A tyrosine stood out from a strand of the target, a bacterial tail terminator, in a site that also held a patch of aliphatic side chains, several amides and loops bearing charged residues. Variants of a nanobody were compared at this site.

Target sequence: MLLNDIAAYLQANGVGTVGTDIFLGQLPATPDNVAALFEYAGEPPDLHSNVEYPGLQVLVRNKNYAAGRQKIEQIRNVLHGLTETIVNGRRYLLIRARQSPEALPRDENGRAIFVCNFRVIKEVD

Starting nanobody: QLQLVESGGGLVQAGGSMRLSCAASRNIDNYIVGWHRQAPGKQRELVAKIIDGGTDYADSVKGRFTISRDNTKNTVYLQMNSLKVEDTAVYYCAAYIGGLETEYWGQGTQVTVSS

In silico complex, binder last:
């Protein structure tokens, strides 16, 4: 599963803790400082291969703009350029950021929001 | 603040084609962008959406409508072919990020398909 694999990889690389400040498929109201992972339809799979091309979207929310910027950049640096890595028994061939991390308007509570989307090439589940 | 401006609507005969444009005031590469429509007396419905290279369509428009984006112009297009009278509606462009409640909407552009 894409999100579980990526969350485990981020935790192993010192980004945060799954279930505490790294969340899958949701952006909870608390805590203030979090990363949230979302999947979306990426590119069509190849007809005769065991490889798929899902889309990964990462959000970071933080009360402090600089801390949030540092976190989304940390996540981008951990994920961008990942190649030929086994995560949870699945081979990840490539992860590439689609654009540089972008700051979005602050949320209703004034917290900073950042987004980065990634192209992923992985073995099918 | 992100502003969206739709254009390209108008009157067209059934079976005809029309292209709508949604111009964004800044880069929208990381946004989900969708076209919605609202016919008189009906609820607004999603017609098509695009994020990166992924697209999704309402069943009623599959094969007839194509959503595309030109990131160099911060613009998303809706190519509408084989138009039917039931496609008559105000078409709205929207942009959002998954997991956030905030959505940005354009003012809408009227599409009228005459028989």

All structures and binding changes came from a model's assessment of each variant's interface, and none was measured. Numbering ran sequentially along each chain, without an antibody scheme.

At the start, binder CDR2 lay against that tyrosine, target Y40, and against target R98. CDR1 met target Q99 and E102, while CDR3 covered target L59, L104, I113 and V115. Each round modified the best design so far, termed the reference.

## Round 1: I97L

The CDR3 substitution I97L was predicted to weaken binding. Isoleucine had rested on target L59, L104 and V115, whereas the leucine variant could not be placed reliably. Since the two residues are isomers, side-chain shape probably mattered.

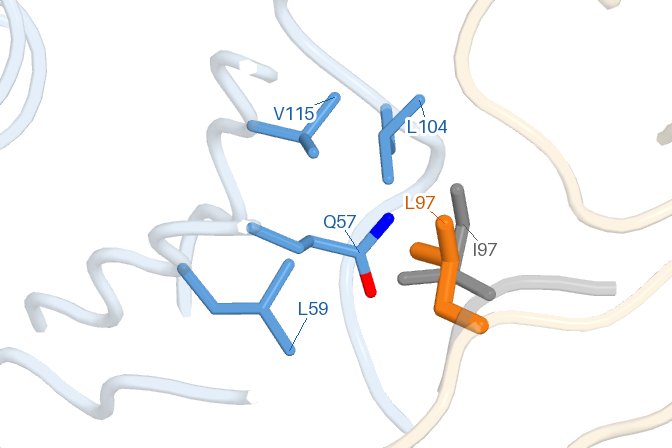
I97L near target L59, L104 and V115, with the old side chain gray, the new one orange and target residues blue. Dashes in these pictures mark polar contacts in a single prediction; some don't hold up in repeat predictions, and the text doesn't count them.

## Round 2: G98A and L100V

Together, G98A and L100V in CDR3 left predicted binding essentially unchanged. A98 lacked glycine's backbone hydrogen bond to target Q57, the shorter V100 only grazed target L59 and I113, and binder Y31 left target L104. These losses did not explain the neutral result, and the reference was retained.

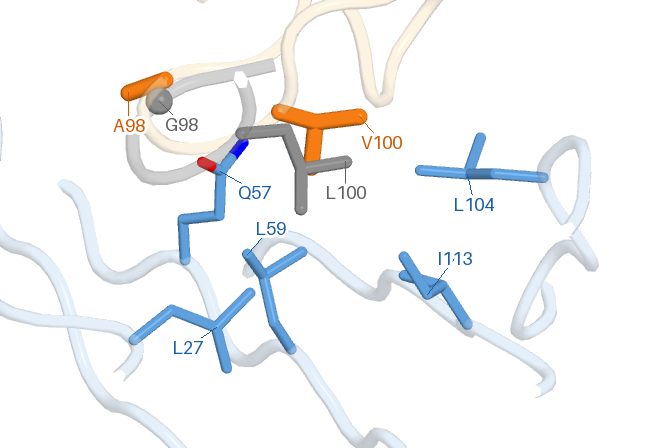
G98A and L100V beside target Q57, L59 and I113.

## Round 3: D52N and G53D

With D52N and G53D in CDR2, the nanobody was predicted to bind more tightly and became the reference. N52 gave up aspartate's contacts with target Y40 and replaced its salt bridge to target R98 with a hydrogen bond. D53 took over that bridge, where glycine had only brushed target G42.

Engaging R98 from both positions may have outweighed the costs: binder D53 and E101 lay near the like charges of target E43 and E108, respectively, and binder G98 lost its bond to target Q57.

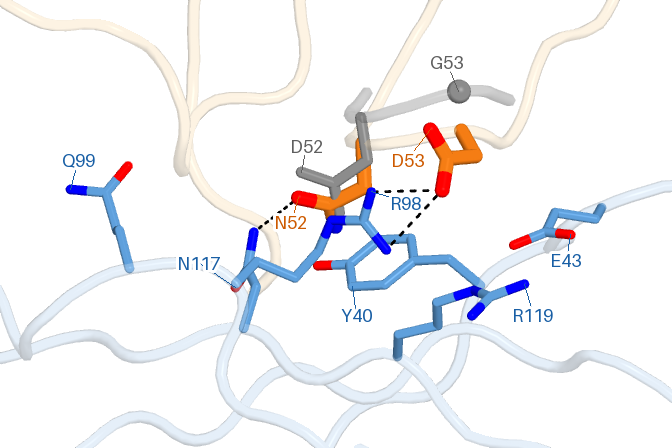
D52N and G53D with target Y40, E43 and R98.

## Round 4: N30F, D53T and G54R

Combining N30F in CDR1 with D53T and G54R in CDR2 gave far weaker predicted binding. Binder N30 had hydrogen-bonded to target E102 and, through its backbone, Q57, while lying against Q99, V115 and N117. Its amide and the charge of binder D53 were both removed, and no dependable complex emerged to separate the effects.

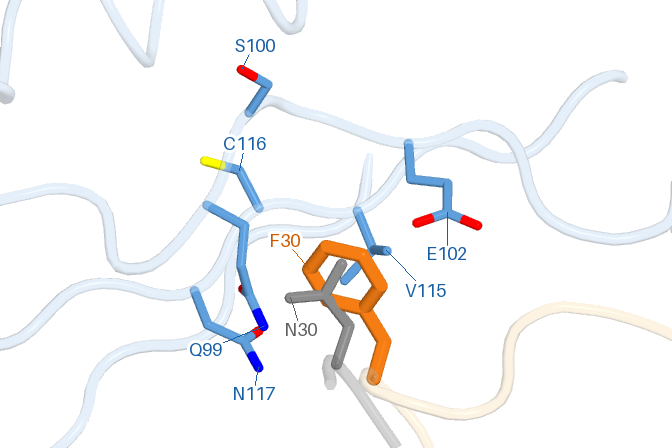
N30F among target Q99, E102, V115 and N117.

## Round 5: N30K, I51F and D53H

The variant carrying N30K, I51F and D53H was predicted to bind much more weakly. Its placement was uncertain, leaving no evidence that lysine paired with target E102, or that phenylalanine stacked on target Y40, the partner of I51 in CDR2. Crowding by the larger side chains was one possible cause.

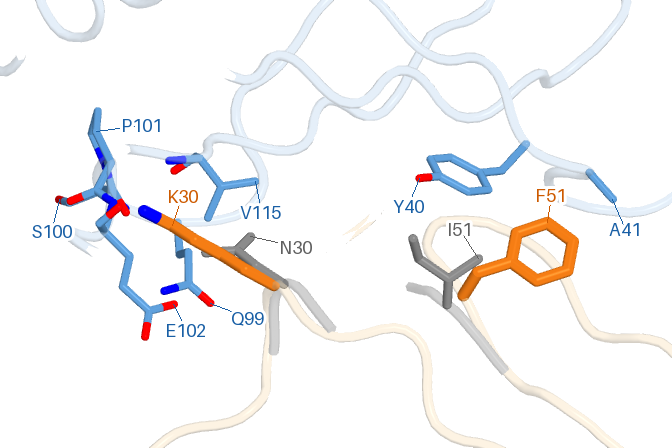
N30K and I51F laid onto the earlier design's pose, near target Y40, Q99 and E102.

## Round 6: N52E

N52E alone sharply weakened predicted binding. Asparagine had hydrogen-bonded to target R98, and although glutamate could in principle pair with arginine, no credible arrangement was found. Aspartate had fitted here at the start, so the extra length, or an acid next to binder D53, seemed likelier causes than charge alone.

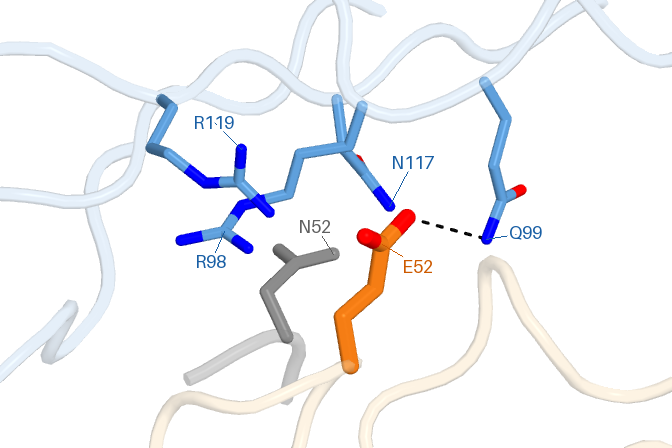
N52E beside target R98 and N117.

## Round 7: N30G

The N30G variant was predicted to bind far more weakly. Glycine removed the side chain that had bonded to target E102 and nestled among Q99, V115 and N117, and the binding geometry became uncertain. This isolated substitution suggested that asparagine helped anchor CDR1, although added flexibility may also have contributed.

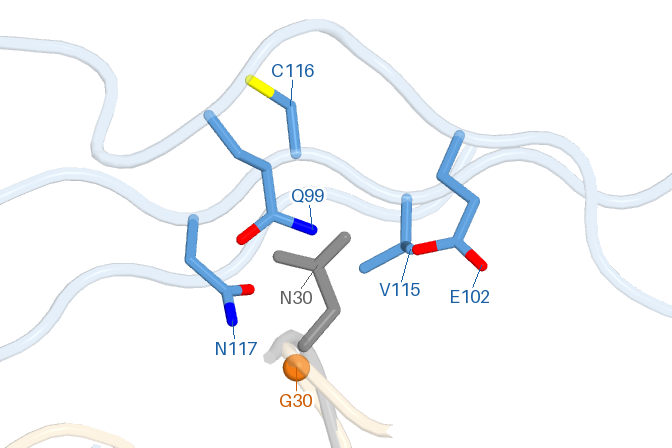
N30G facing target Q99, E102, V115 and N117.

## Round 8: G54R

Weaker binding was predicted for G54R on its own. Glycine had scarcely reached target A41 and G42, whereas arginine lay against G42. The added contact did not explain the decline, though this uncharged stretch offered arginine no salt bridge.

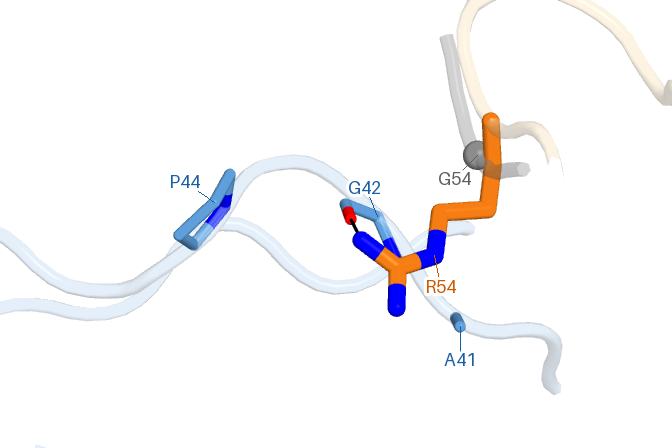
G54R next to target A41 and G42.

## Round 9: I97L

Applied to the current reference, I97L was again predicted to bind more weakly. Isoleucine touched both target L59 and L104, but leucine kept only L104. Branching nearer the backbone apparently suited this hydrophobic patch better.

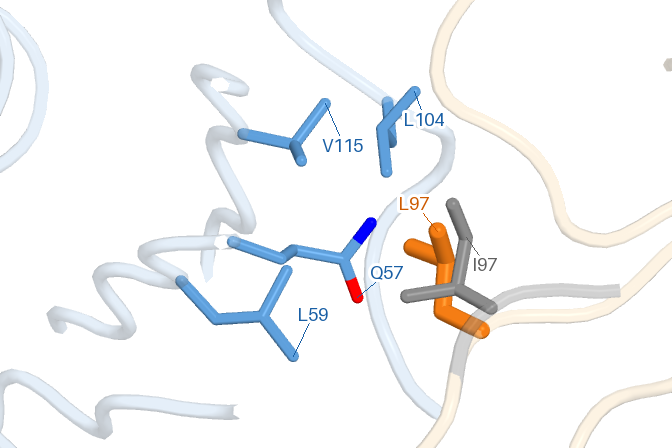
I97L with target L59 and L104.

## Round 10: N30F, G54R and I97L

Joining N30F, G54R and I97L caused a large fall in predicted binding. No trustworthy pose remained to compare with the CDR1 hydrogen bonds and CDR3 packing of the reference. G54R and I97L had each been unfavorable alone, so the loss could not be assigned solely to N30F.

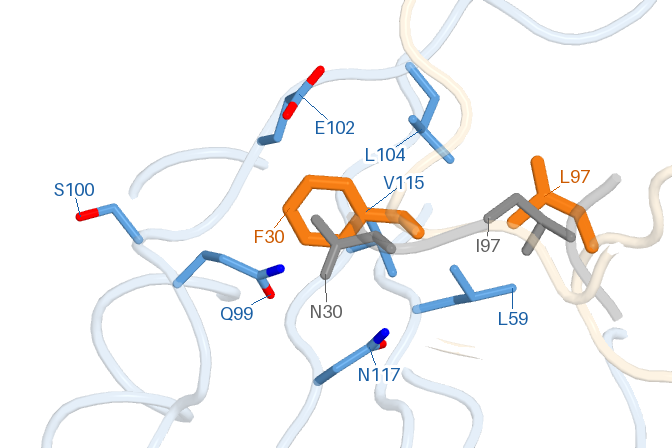
N30F and I97L near target L59, Q99, E102 and L104.

## Round 11: N30T, D53I and I97T

With N30T, D53I and I97T, the nanobody was expected to bind much more weakly. The substitutions shortened the polar reach toward target E102, removed the acid paired with target R98 and put a hydroxyl where isoleucine had met target L59 and L104. Any of these could have mattered, but the complex was too uncertain to tell.

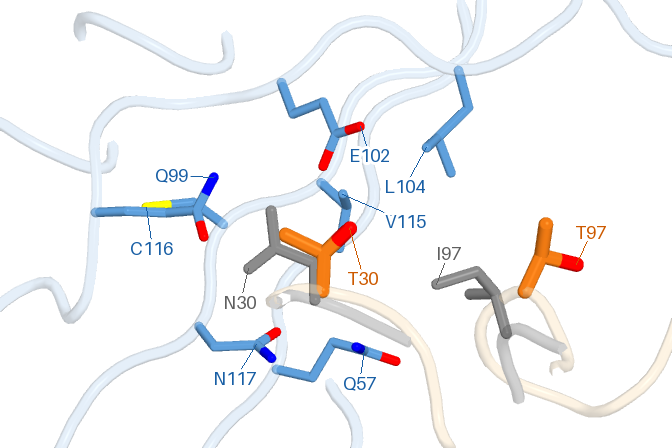
N30T and I97T superimposed on the earlier design's pose, with target Q99, E102 and L104.

## Round 12: N52V

Predicted binding weakened with N52V. Valine still lay against target R98 and also reached target N117, but could not form asparagine's hydrogen bond to R98. Nonpolar contact alone seemed a poor exchange among these polar residues.

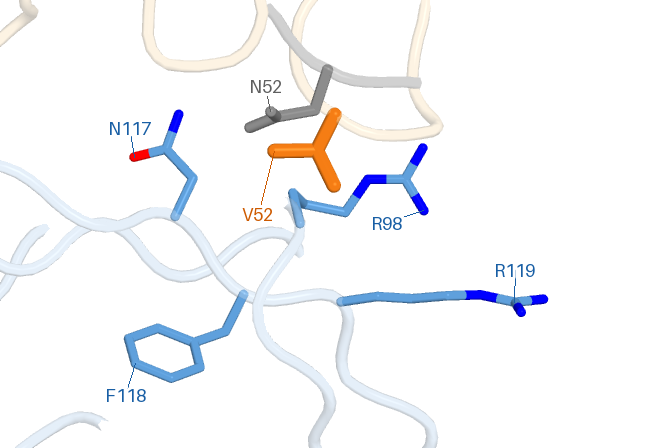
N52V beside target R98 and N117.

## Round 13: I51W and N52S

The pair I51W and N52S yielded a variant predicted to bind more weakly. Tryptophan kept isoleucine's contact with target Y40 and spread onto G55, L56, Q57 and N117. Serine preserved the hydrogen bond to target R98 but lost the packing there. Either that loss or the bulk of the indole could have offset the wider contact.

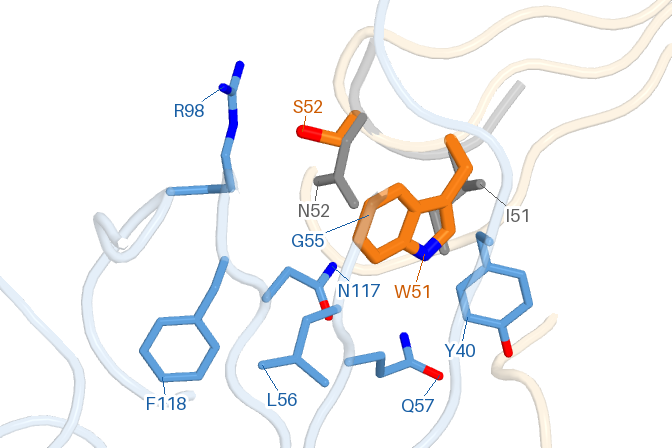
I51W and N52S with target Y40, Q57, R98 and N117.

## Round 14: N30Y, I51E and G54R

N30Y, I51E and G54R together lowered predicted affinity. Y30 hydrogen-bonded to target Q99 and the S100 backbone, replacing asparagine's bonds to Q57 and E102. E51 stayed on target Y40 and bonded to the backbone of target A41, a residue that binder R54 also touched.

Binder R26 traded its salt bridge with target E102 for contacts at A103 and P105, while binder N27 bonded to E102. The new network apparently did not compensate for the old one.

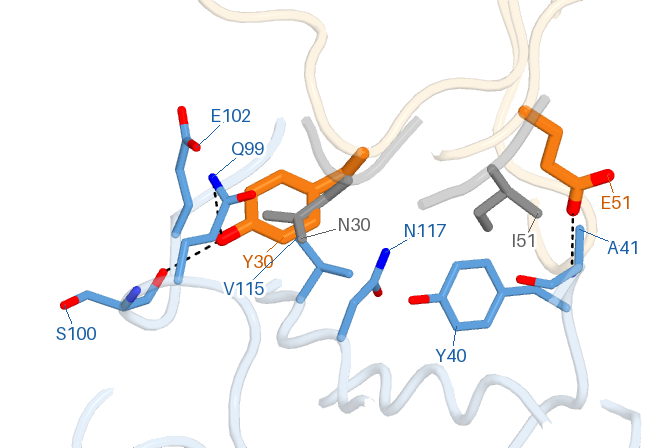
N30Y and I51E near target Y40, A41, Q99 and S100.

## Round 15: G98M

The CDR3 variant G98M was predicted to bind more tightly and was carried forward as the reference. Glycine had made only glancing contact with target F38, Y40, Q57 and L59, whereas methionine settled against F38, Y40 and Q57. Its flexible, sulfur-containing chain suits aromatic surfaces and probably filled space left vacant by glycine.

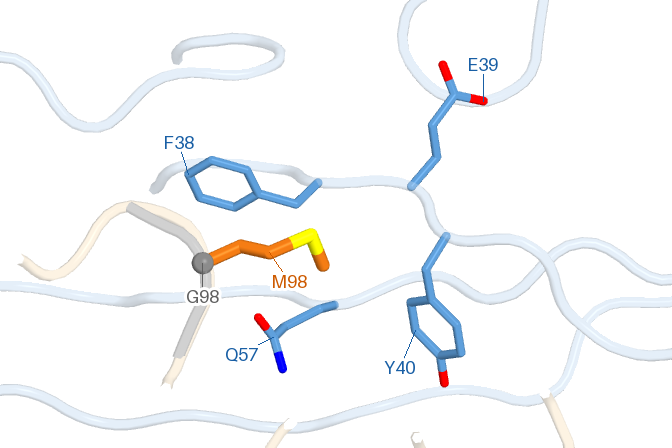
G98M against target F38, Y40 and Q57.

## Round 16: M98Y

M98Y led to weaker predicted binding, so methionine stayed. Tyrosine retained target F38 and Y40 but exchanged packing on Q57 for a backbone hydrogen bond to it. A rigid ring may have followed this surface less closely.

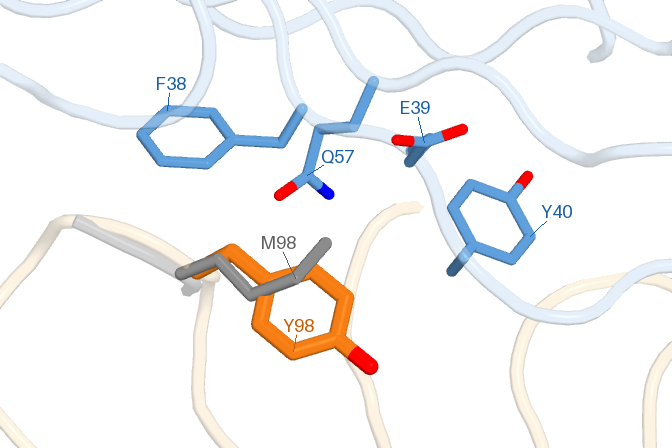
M98Y with target F38, Y40 and Q57.

## Round 17: R26K, N52Y and D53Q

Tighter binding was predicted for R26K in CDR1 combined with N52Y and D53Q in CDR2. In the reference, N52 had hydrogen-bonded to target Y40 and N117 and rested on R98. Y52 kept the N117 bond and packed against Y40, R98 and N117. Q53 replaced the salt bridge to target R98 with a hydrogen bond, removing the like charge near target E43.

K26 lost arginine's salt bridge to target E102 and its bond to the A103 backbone, and binder Y31 left target L104. The backbone bond of binder N30 moved from target Q57 to N117, while binder M98 gained a backbone bond to target Q57 and contact with E39. Broader packing and reduced repulsion plausibly explained the gain, but no substitution was isolated.

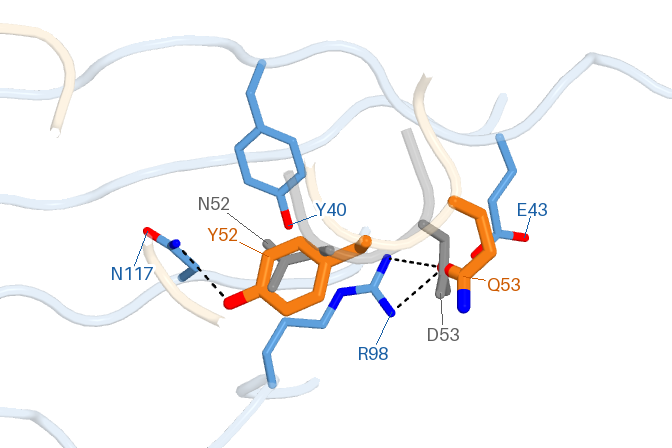
N52Y and D53Q among target Y40, E43, R98 and N117.

## What the predictions favored

The round 17 variant was the best overall and was predicted to bind far more tightly than the start, from which it differed by R26K, D52Y, G53Q and G98M.

Final nanobody: QLQLVESGGGLVQAGGSMRLSCAASKNIDNYIVGWHRQAPGKQRELVAKIIYQGTDYADSVKGRFTISRDNTKNTVYLQMNSLKVEDTAVYYCAAYIMGLETEYWGQGTQVTVSS

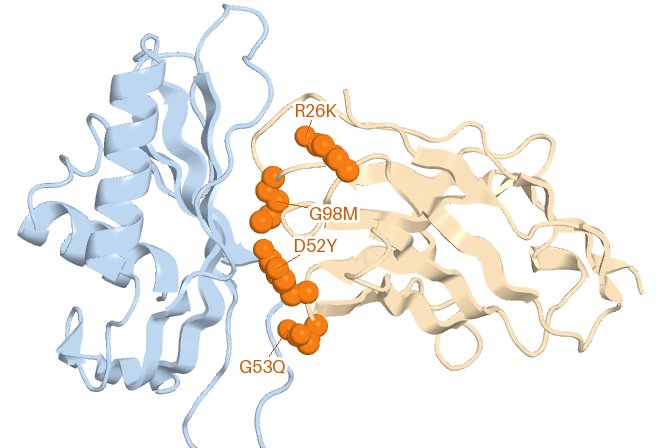
The whole final complex, with the target pale blue, the binder pale orange and side chains that differ from the start as orange spheres.

The predictions favored a hydrophobic CDR3, with β-branched I97 on target L59 and L104 and flexible M98 on target F38, Y40 and Q57. Binder L100 covered target L59 and I113, though valine was tolerated alongside G98A. In CDR1, they favored the small amide of N30, bonded to target Q99, E102 and N117. In CDR2, the preferred combination placed I51 on target Y40, a hydrogen-bonding aromatic at position 52 and a neutral polar partner for target R98 at position 53.

They argued against replacing binder N30, and against glutamate or valine at 52, arginine at 54, leucine at 97 and tyrosine in place of M98. Aromatic or acidic residues at 51 fared poorly, but were seen only in combinations. Additional contacts alone did not ensure tighter predicted binding, which appeared to depend on matching the shape and polarity of each part of the site.